Client: A lone tyrosine sits on a loop of my target, a UPAR/Ly6 domain-containing protein from Anabas testudineus, possibly just one domain of it. My binder is a nanobody, numbered sequentially along its chain.

Target: MKTVILALLVLLVVNQSEGLRCRCGGKKICSSPIETCTRLADACGSIIITAGSMPSFSRGCVSSRDCMRMNYPGISSCHSCGFDLCN

Starting nanobody: QVQLAETGGGLVQPGGARTLSCAASESISSINDMGWYRQAPGKPRELVAEISRGGSTDYGDSLKGRFTISRDNAANTVNLQMNNLAPEDTALYYCNAVGWRGGSFTFYWGQGTQVTVSS

Structure prediction before any mutation:
């Protein structure tokens, strides 16, 4: 009985880590330095905004499509990657 | 999707003033950064001014002291006061919003409003 209960608790803990996990930080307002992506975000992103007096950096879950559309010469660049904590 | 609509453009005499306004389709209090960019013919798009959700501002280097950006949360607009306008300020002015929607970071742009400074 104790062994079955422990095995069930281990299974529950193991099954809690689903979805792509990304570092979250910079100008993004984050509840945690690591966030789990929703289905709308298929990648981890690194965004640099170079317009203005100082560069700004942001990291977090992104869609790879939106990231590609955020490359504006002189304004911003976005790099995305598809595995946990790759940003 | 955030939709942005610019108003206030038009023809202005040198030394004149204008206020550009940007209305957003969603509450601006939930958007990280909003601002104004401009693009003159044959030149790249450049930052004019930006304002954070907390009210911090940043301006393009050549524009300091002449332009002022502000948030009006009640009107749901971001406004650009432009003073002492010169022919080099002639450009298409774009409203911009930067934020996280549905767990994704993205830019939103308006269609632009033309400001023309000529004698």
């Amino acid at each position: 009985m104790k062994t079955v209960i422990l095995a069930l608790l281990v299974l529950l803990v193991v099954n809690q880590s689903e979805g792509l996990r990304c570092r979250c930080g910079g100008k993004k307002i984050c509840s945690s330095p690591i966030e789990t992506c929703t289905r709308l975000a298929d990648a981890c992103g690194s965004i640099i905004i170079t317009a203005g007096s100082m560069p700004s950096f942001s990291r977090g879950c992104v869609s790879s499509r939106d990231c590609m559309r955020m490359n504006y010469p002189g304004i911003s660049s976005c790099h995305s990657c598809g595995f946990d904590l790759c940003n | 999707q955030v939709q942005l609509a610019e108003t206030g453009g038009g023809l202005v005499q040198p030394g004149g003033a204008r206020t550009l306004s940007c209305a957003a389709s969603e509450s601006i209090s939930s958007i990280n950064d909003m601002g104004w960019y401009r693009q003159a013919p044959g030149k790249p798009r450049e930052l004019v001014a930006e304002i954070s959700r907390g009210g911090s501002t940043d301006y393009g280097d050549s524009l300091k002291g002449r332009f002022t950006i502000s948030r009006d949360n009640a009107a749901n607009t971001v406004n650009l006061q432009m003073n002492n306008l010169a022919p080099e300020d002639t450009a298409l002015y774009y409203c911009n919003a930067v934020g996280w929607r549905g767990g994704s970071f993205t830019f939103y742009w308006g269609q632009g409003t033309q400001v023309t400074v000529s004698s």

Consultant: That is the target's Tyr72, which meets the binder's Phe107 and Trp109. Every structure and outcome here is computed, not measured. Each trial mutates the template, the best nanobody so far, and is compared with it.

Client: What does Asp33Asn + Gly102Glu do?

Consultant: It ranks about the same, so the template stays. In CDR1, neutral Asn33 loses the salt bridge to target Lys27. In CDR3, a backbone hydrogen bond to target Thr38 gives way to Glu102 brushing Thr38 and Leu40. Neither bond seems essential.

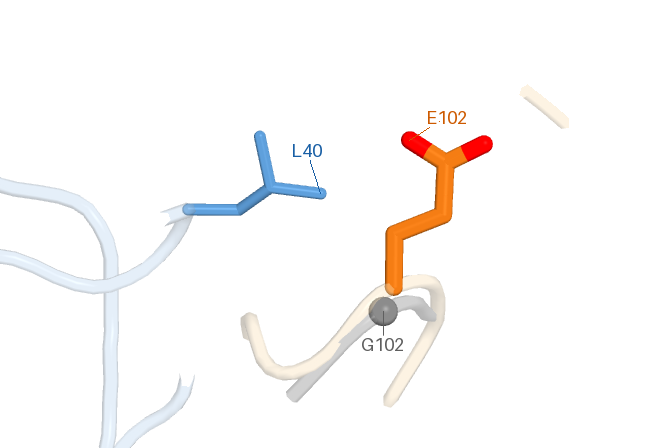
Gly102Glu beside target Leu40, with the old side chain gray, the new one orange and target residues blue. Throughout, dashed lines are the polar contacts of just the one model drawn; only those that persist from model to model count as bonds in the text.

Client: And Val98Lys, in CDR3?

Consultant: This ranks higher and becomes the template. Valine only grazes target Ile49, whereas lysine packs against it. The long hydrocarbon stem of lysine probably supplies the reach that valine lacks.

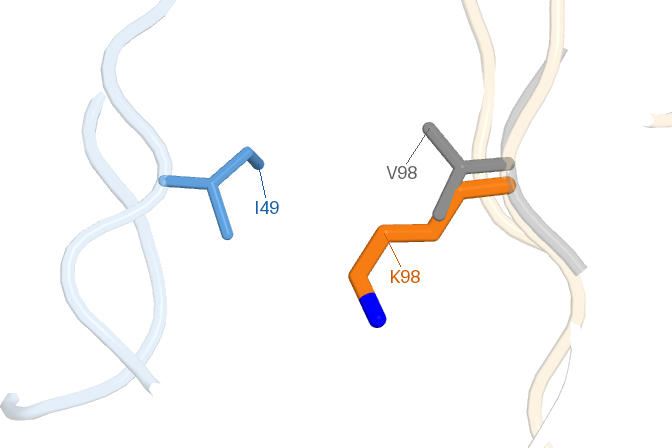
Val98Lys beside target Ile49.

Client: How about Asp58Lys + Phe107Tyr?

Consultant: The pair ranks far lower and is dropped. In the template, CDR2's Asp58 lies against target Gly52 and Ser53 and hydrogen-bonds to Ser53, while CDR3's Phe107 packs against target Ile49, Met70, Tyr72 and Ser76. The mutant cannot be placed reliably, so its contacts are unknown. Either the charge reversal or the added hydroxyl could contribute.

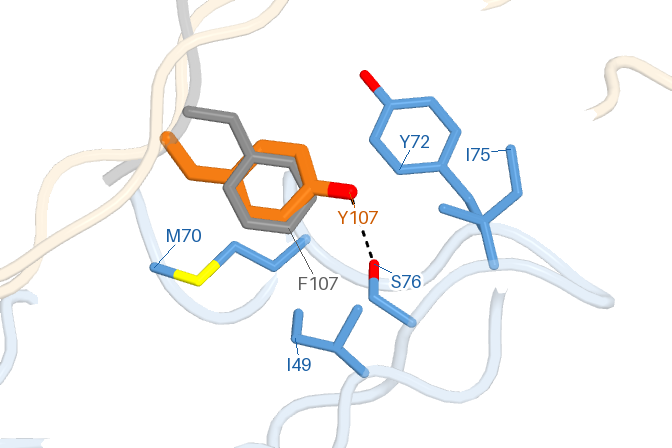
Phe107Tyr with target Ile49, Met70, Tyr72, Ile75 and Ser76.

Client: What happens with Ser104Arg?

Consultant: The ranking holds level, and serine stays. This CDR3 residue trades a hydrogen bond to the backbone of target Ser63 for packing against Leu40 and a salt bridge with Asp66. The binder's Trp100 also gains contact with target Ile47 and Ser58. These additions bring no net predicted benefit.

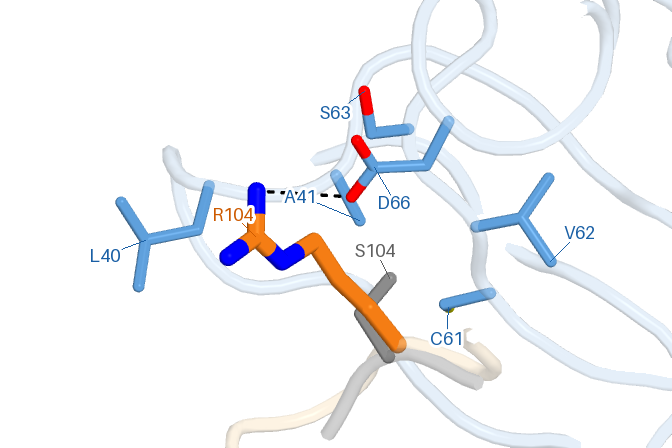
Ser104Arg near target Leu40, Ser63 and Asp66.

Client: Does Ser56Thr matter?

Consultant: It makes little difference to the rank and is not kept. Neither side chain at this CDR2 position holds a lasting contact with the target, so the extra methyl group has nothing obvious to offer.

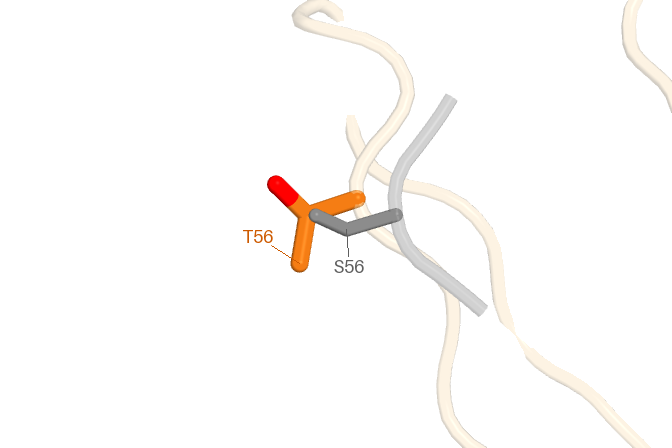
Ser56Thr, with no target residue near enough to draw.

Client: What about Lys98Thr?

Consultant: It ranks lower, so lysine remains. Threonine loses the packing against target Ile49, although the binder's Trp100 picks up target Ile47 and Val62. Like valine, threonine is short and branched, which supports the idea that this position needs length.

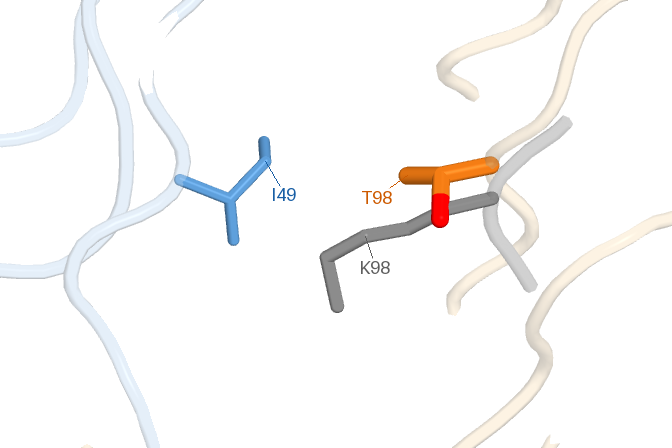
Lys98Thr beside target Ile49.

Client: How does Phe107Trp fare?

Consultant: Lower than the template, which keeps phenylalanine. Tryptophan still meets target Met70, Tyr72 and Ser76, but exchanges Ile49 for Ile75. The larger ring system may fit this mostly nonpolar patch less well.

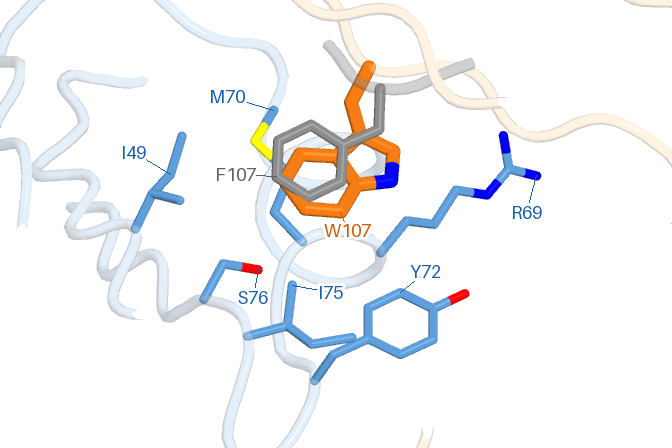
Phe107Trp among target Ile49, Met70, Tyr72, Ile75 and Ser76.

Client: And Phe107Tyr alone?

Consultant: That ranks lower too and is set aside. Tyrosine keeps target Met70 and Tyr72 and hydrogen-bonds to Ser76, but loses Ile49. Both replacements suggest that a plain phenyl ring fits best. The drop is smaller than with Asp58Lys included, so that mutation probably added harm of its own.

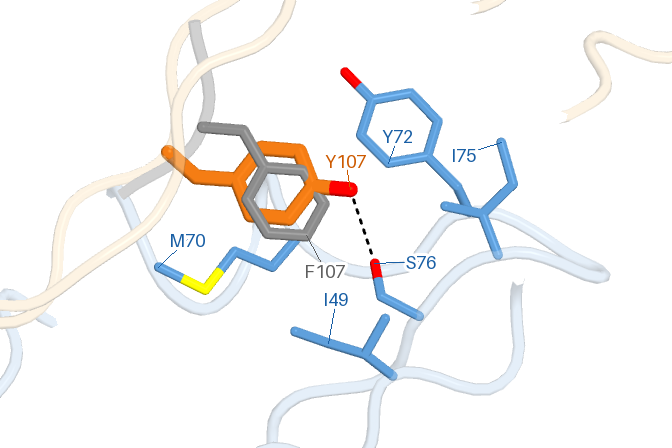
Phe107Tyr near target Ile49, Met70, Tyr72 and Ser76.

Client: What comes of Ser104Ala?

Consultant: An essentially unchanged rank, and no new template. Without the hydroxyl, the hydrogen bond to the backbone of target Ser63 disappears, and alanine rests against Val62 instead. That bond looks replaceable.

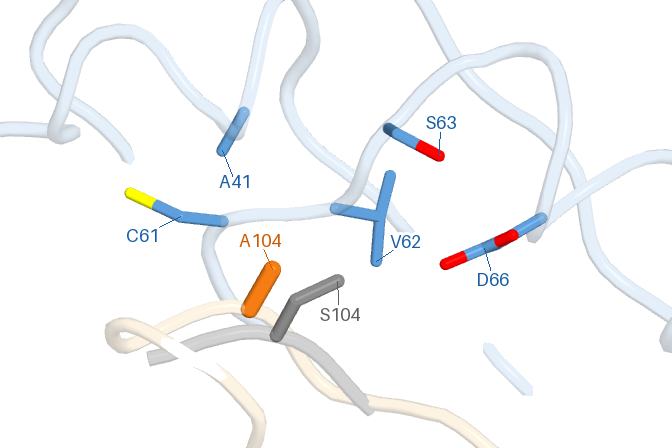
Ser104Ala near target Val62 and Ser63.

Client: Where does Asp58Thr + Thr106Tyr land?

Consultant: It ranks lower and is not adopted. Thr58 loses aspartate's packing and hydrogen bonds at target Gly52 and Ser53. In CDR3, Thr106 only skims target Asp66 and Met70, and tyrosine finds no steady partner. The binder's Trp100 and Trp109 gain target Ile47 and Ile75 respectively, while its Asp33 loses the salt bridge. The missing bonds to Ser53 are a plausible cause, but the pair does not isolate them.

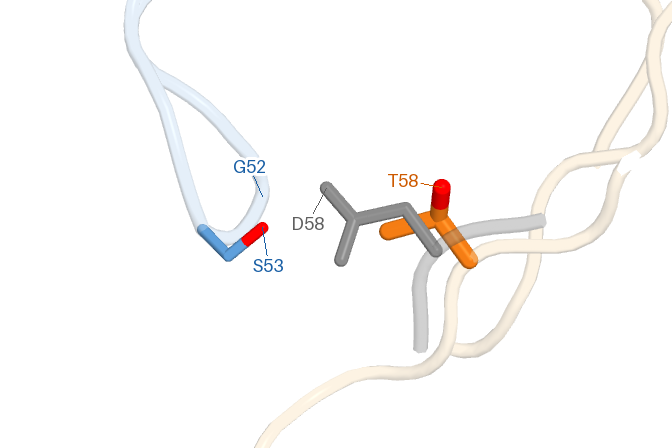
Asp58Thr beside target Gly52 and Ser53.

Client: What is the effect of Trp100Phe?

Consultant: The two rank about equally, and tryptophan stays in CDR3. It packs against target Lys28 and Gly60, while phenylalanine keeps only Lys28. A smaller aromatic ring apparently suffices, perhaps because it still covers the lysine's stem.

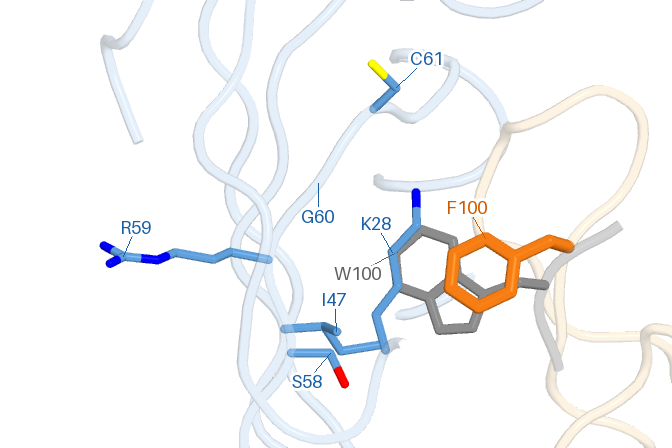
Trp100Phe near target Lys28 and Gly60.

Client: And Thr106Phe?

Consultant: No real change in rank or template. Threonine's faint touch on target Asp66 and Met70 goes, and the ring makes no stable contact. Elsewhere, the backbone of the binder's Gly103 hydrogen-bonds to target Lys28, and its Trp109 gains target Ile75. Tolerance of a ring here makes Asp58Thr the likelier culprit in the pair with Thr106Tyr.

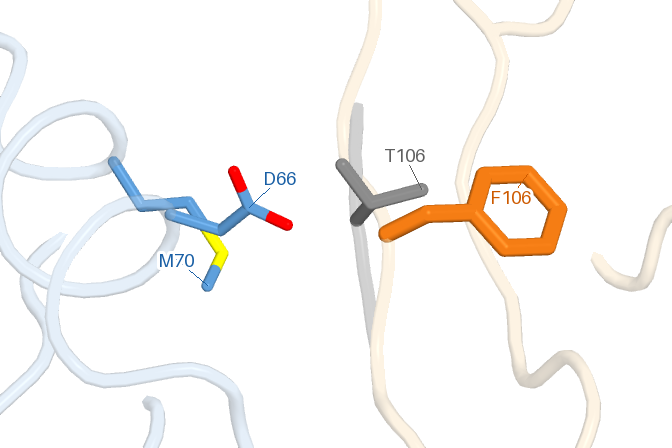
Thr106Phe near target Asp66 and Met70.

Client: How does Ser104Val compare?

Consultant: It ranks on a par with the template, which stands. Valine replaces the hydrogen bond to target Ser63 with packing against Leu40, Ala41 and Val62. Polar, charged and small nonpolar side chains all seem to serve equally here.

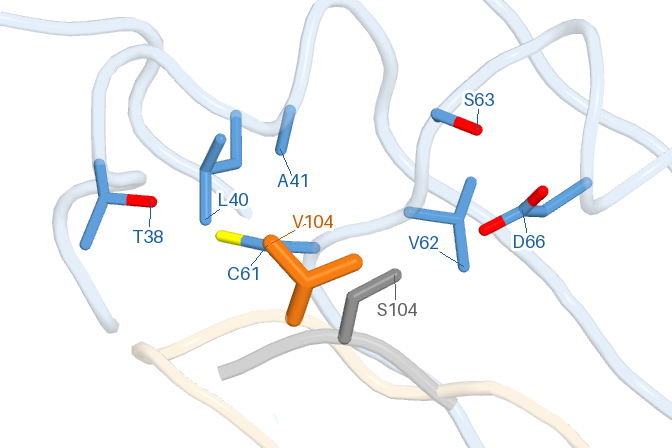
Ser104Val among target Leu40, Ala41, Val62 and Ser63.

Client: What about Gly103Val + Ser104Phe?

Consultant: Together they rank lower and are discarded. Like glycine, Val103 only brushes target Lys28 and Cys61, now with Thr38 as well. Phe104 swaps the bond to target Ser63 for packing against Leu40, and the binder's Trp100 gains target Ile47. The contacts offer no clear explanation. CDR3 may need glycine's flexibility, or the ring may be too bulky.

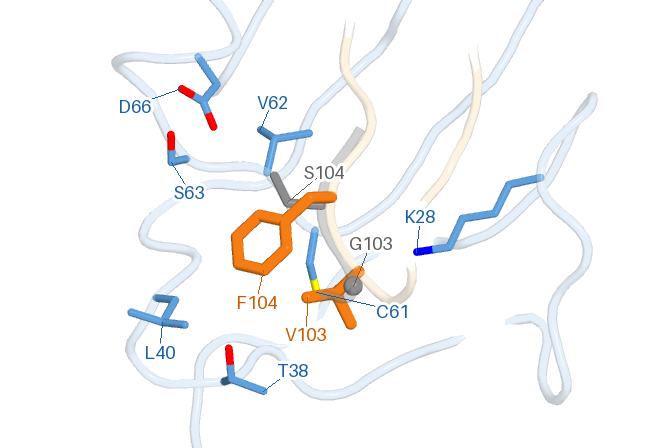
Gly103Val and Ser104Phe near target Lys28, Thr38, Leu40, Cys61 and Ser63.

Client: And Ser29Phe + Thr106Leu?

Consultant: This pair ranks higher, and both mutations enter the template. Position 29, in CDR1, has no steady target contact before or after, and Leu106 loses threonine's light touch on target Asp66 and Met70. The binder's Trp100 gains target Ile47 and Ser58, hydrogen-bonding to the latter, while its Asp33 loses target Lys27 and its Phe107 loses target Ile49.

The loops may settle differently, but similar Trp100 contacts accompany Ser104Arg without benefit. The gain stays unexplained, and neither mutation can take the credit alone.

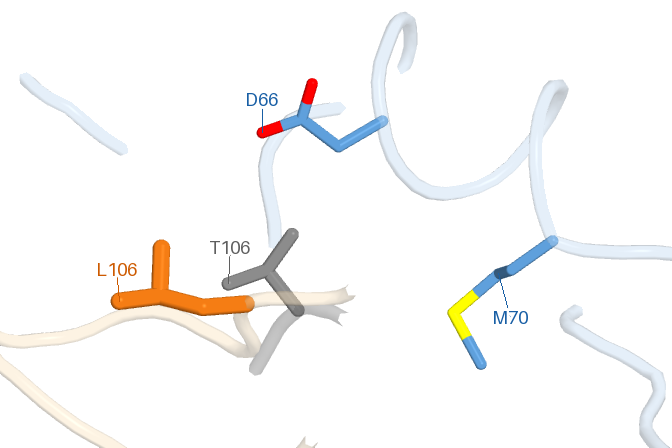
Thr106Leu near target Asp66 and Met70.

Client: What does Asp58Asn + Gly103Lys give?

Consultant: A far lower rank, so neither is kept. Asn58 retains the hydrogen bond to the backbone of target Ser53, but loses the bond to its side chain and the packing against Gly52. Gly103 only grazes target Thr38, Ala41 and Cys61, whereas lysine reaches Glu35 and hydrogen-bonds to the backbone of Thr36. Losing the carboxylate, losing glycine's freedom, or both could be responsible.

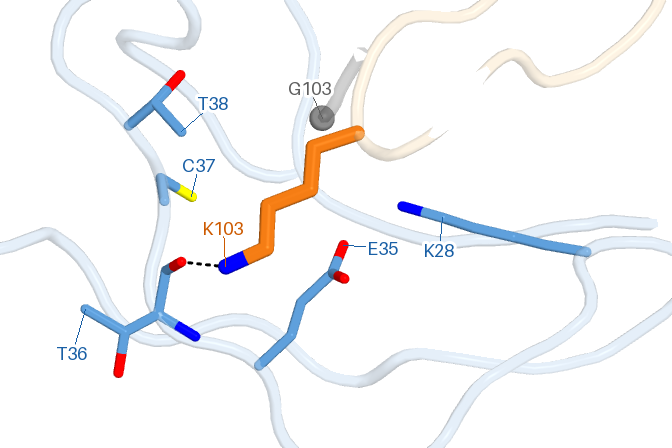
Gly103Lys near target Glu35, Thr36 and Thr38.

Client: How about Gly102Asp?

Consultant: The rank barely moves, and glycine stays. Glycine lightly touches target Thr38, and aspartate just brushes Thr38 and Leu40. As with glutamate earlier, an acidic side chain seems tolerated at this edge of the interface.

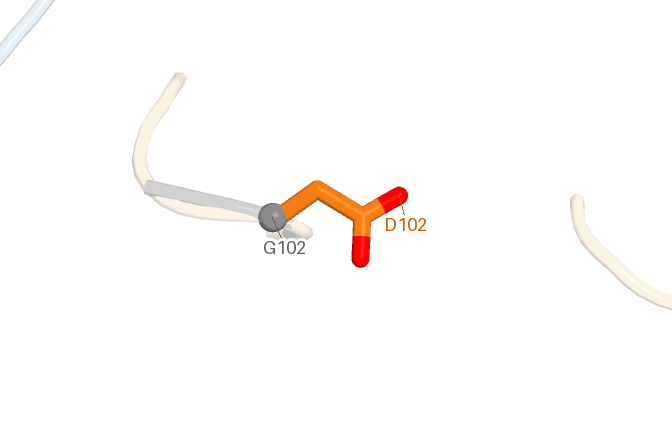
Gly102Asp, with no target residue near enough to draw.

Client: And Asn32Pro?

Consultant: It ranks far higher and becomes the template. Neither residue at this CDR1 position makes a steady contact with the target, so contacts do not account for the jump. Proline restricts the backbone and may hold the loop in a favorable shape, though that is only an inference.

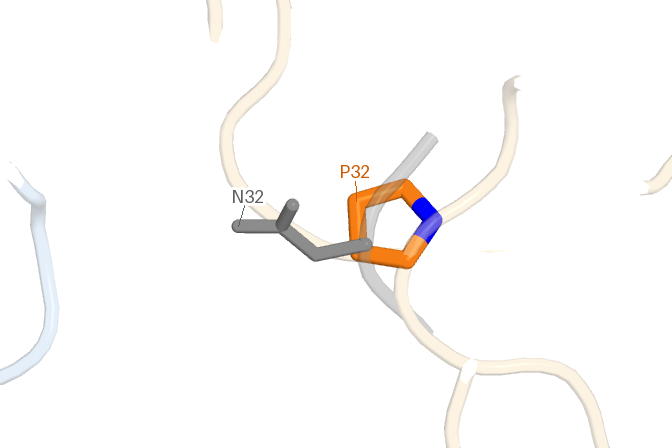
Asn32Pro, with no target residue near enough to draw.

Client: What happens with Gly103Lys + Phe105Trp?

Consultant: They rank lower, leaving the template as it is. Lys103 hydrogen-bonds to the backbone of target Thr36, where glycine only skimmed Lys28 and Cys61. In CDR3, Trp105 packs against the same target residues as phenylalanine: Ile47, Ile49 and Met70. No lost packing explains the drop. Lost flexibility or crowding by the larger ring might, but the pair cannot separate them.

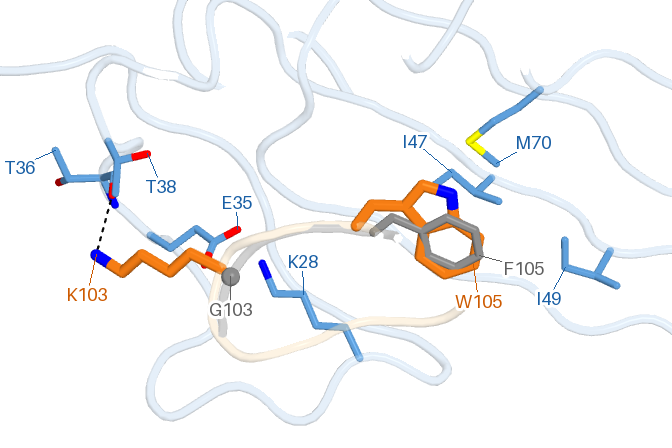
Gly103Lys and Phe105Trp near target Lys28, Thr36, Ile47, Ile49 and Met70.

Client: Which design is best overall?

Consultant: The one carrying Ser29Phe + Asn32Pro + Val98Lys + Thr106Leu. It ranks far higher than the start, and its interface is predicted with confidence.

Final nanobody: QVQLAETGGGLVQPGGARTLSCAASESIFSIPDMGWYRQAPGKPRELVAEISRGGSTDYGDSLKGRFTISRDNAANTVNLQMNNLAPEDTALYYCNAKGWRGGSFLFYWGQGTQVTVSS

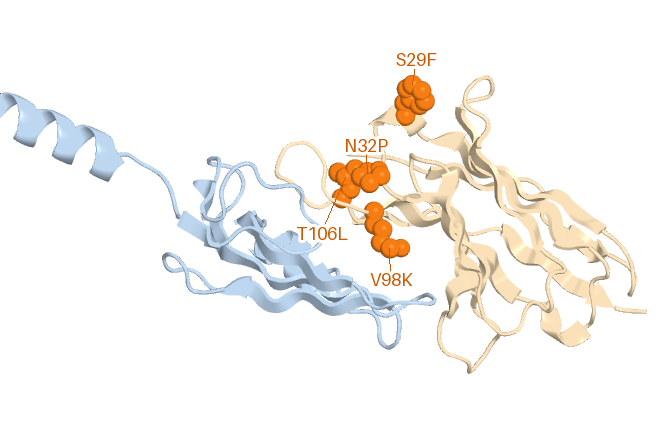
The whole final complex, with the target pale blue, the binder pale orange and side chains that differ from the start as orange spheres.

Client: So what does this target want from a binder?

Consultant: The predictions favor nonpolar and aromatic packing from CDR3. The binder's Phe105 covers target Ile47, Ile49 and Met70, and its Phe107 meets target Met70, Tyr72 and Ser76. Position 98 appears to need a long side chain, such as lysine, to reach target Ile49. The binder's Trp100 spans target Lys28, Ile47 and the strand from Ser58 to Gly60, though phenylalanine did about as well in an earlier template.

Around that core, the binder's Asp58 hydrogen-bonds to target Ser53. In the framework, Tyr37, Arg45 and Leu47 cover target Ala51 and Ile75, while Trp109 packs against and hydrogen-bonds to target Tyr72, though none of these was varied. Away from direct contact, the predictions favor Pro32 and the pairing of Phe29 with Leu106.

They disfavor tyrosine or tryptophan at binder position 107 and short, branched residues at 98. Replacing the binder's Asp58 or Gly103 also looks risky, since every such design ranks lower, although each carries another mutation. Binder positions 56, 102 and 104 accept some variety, but adding contacts at that tolerant edge brings no predicted gain in binding.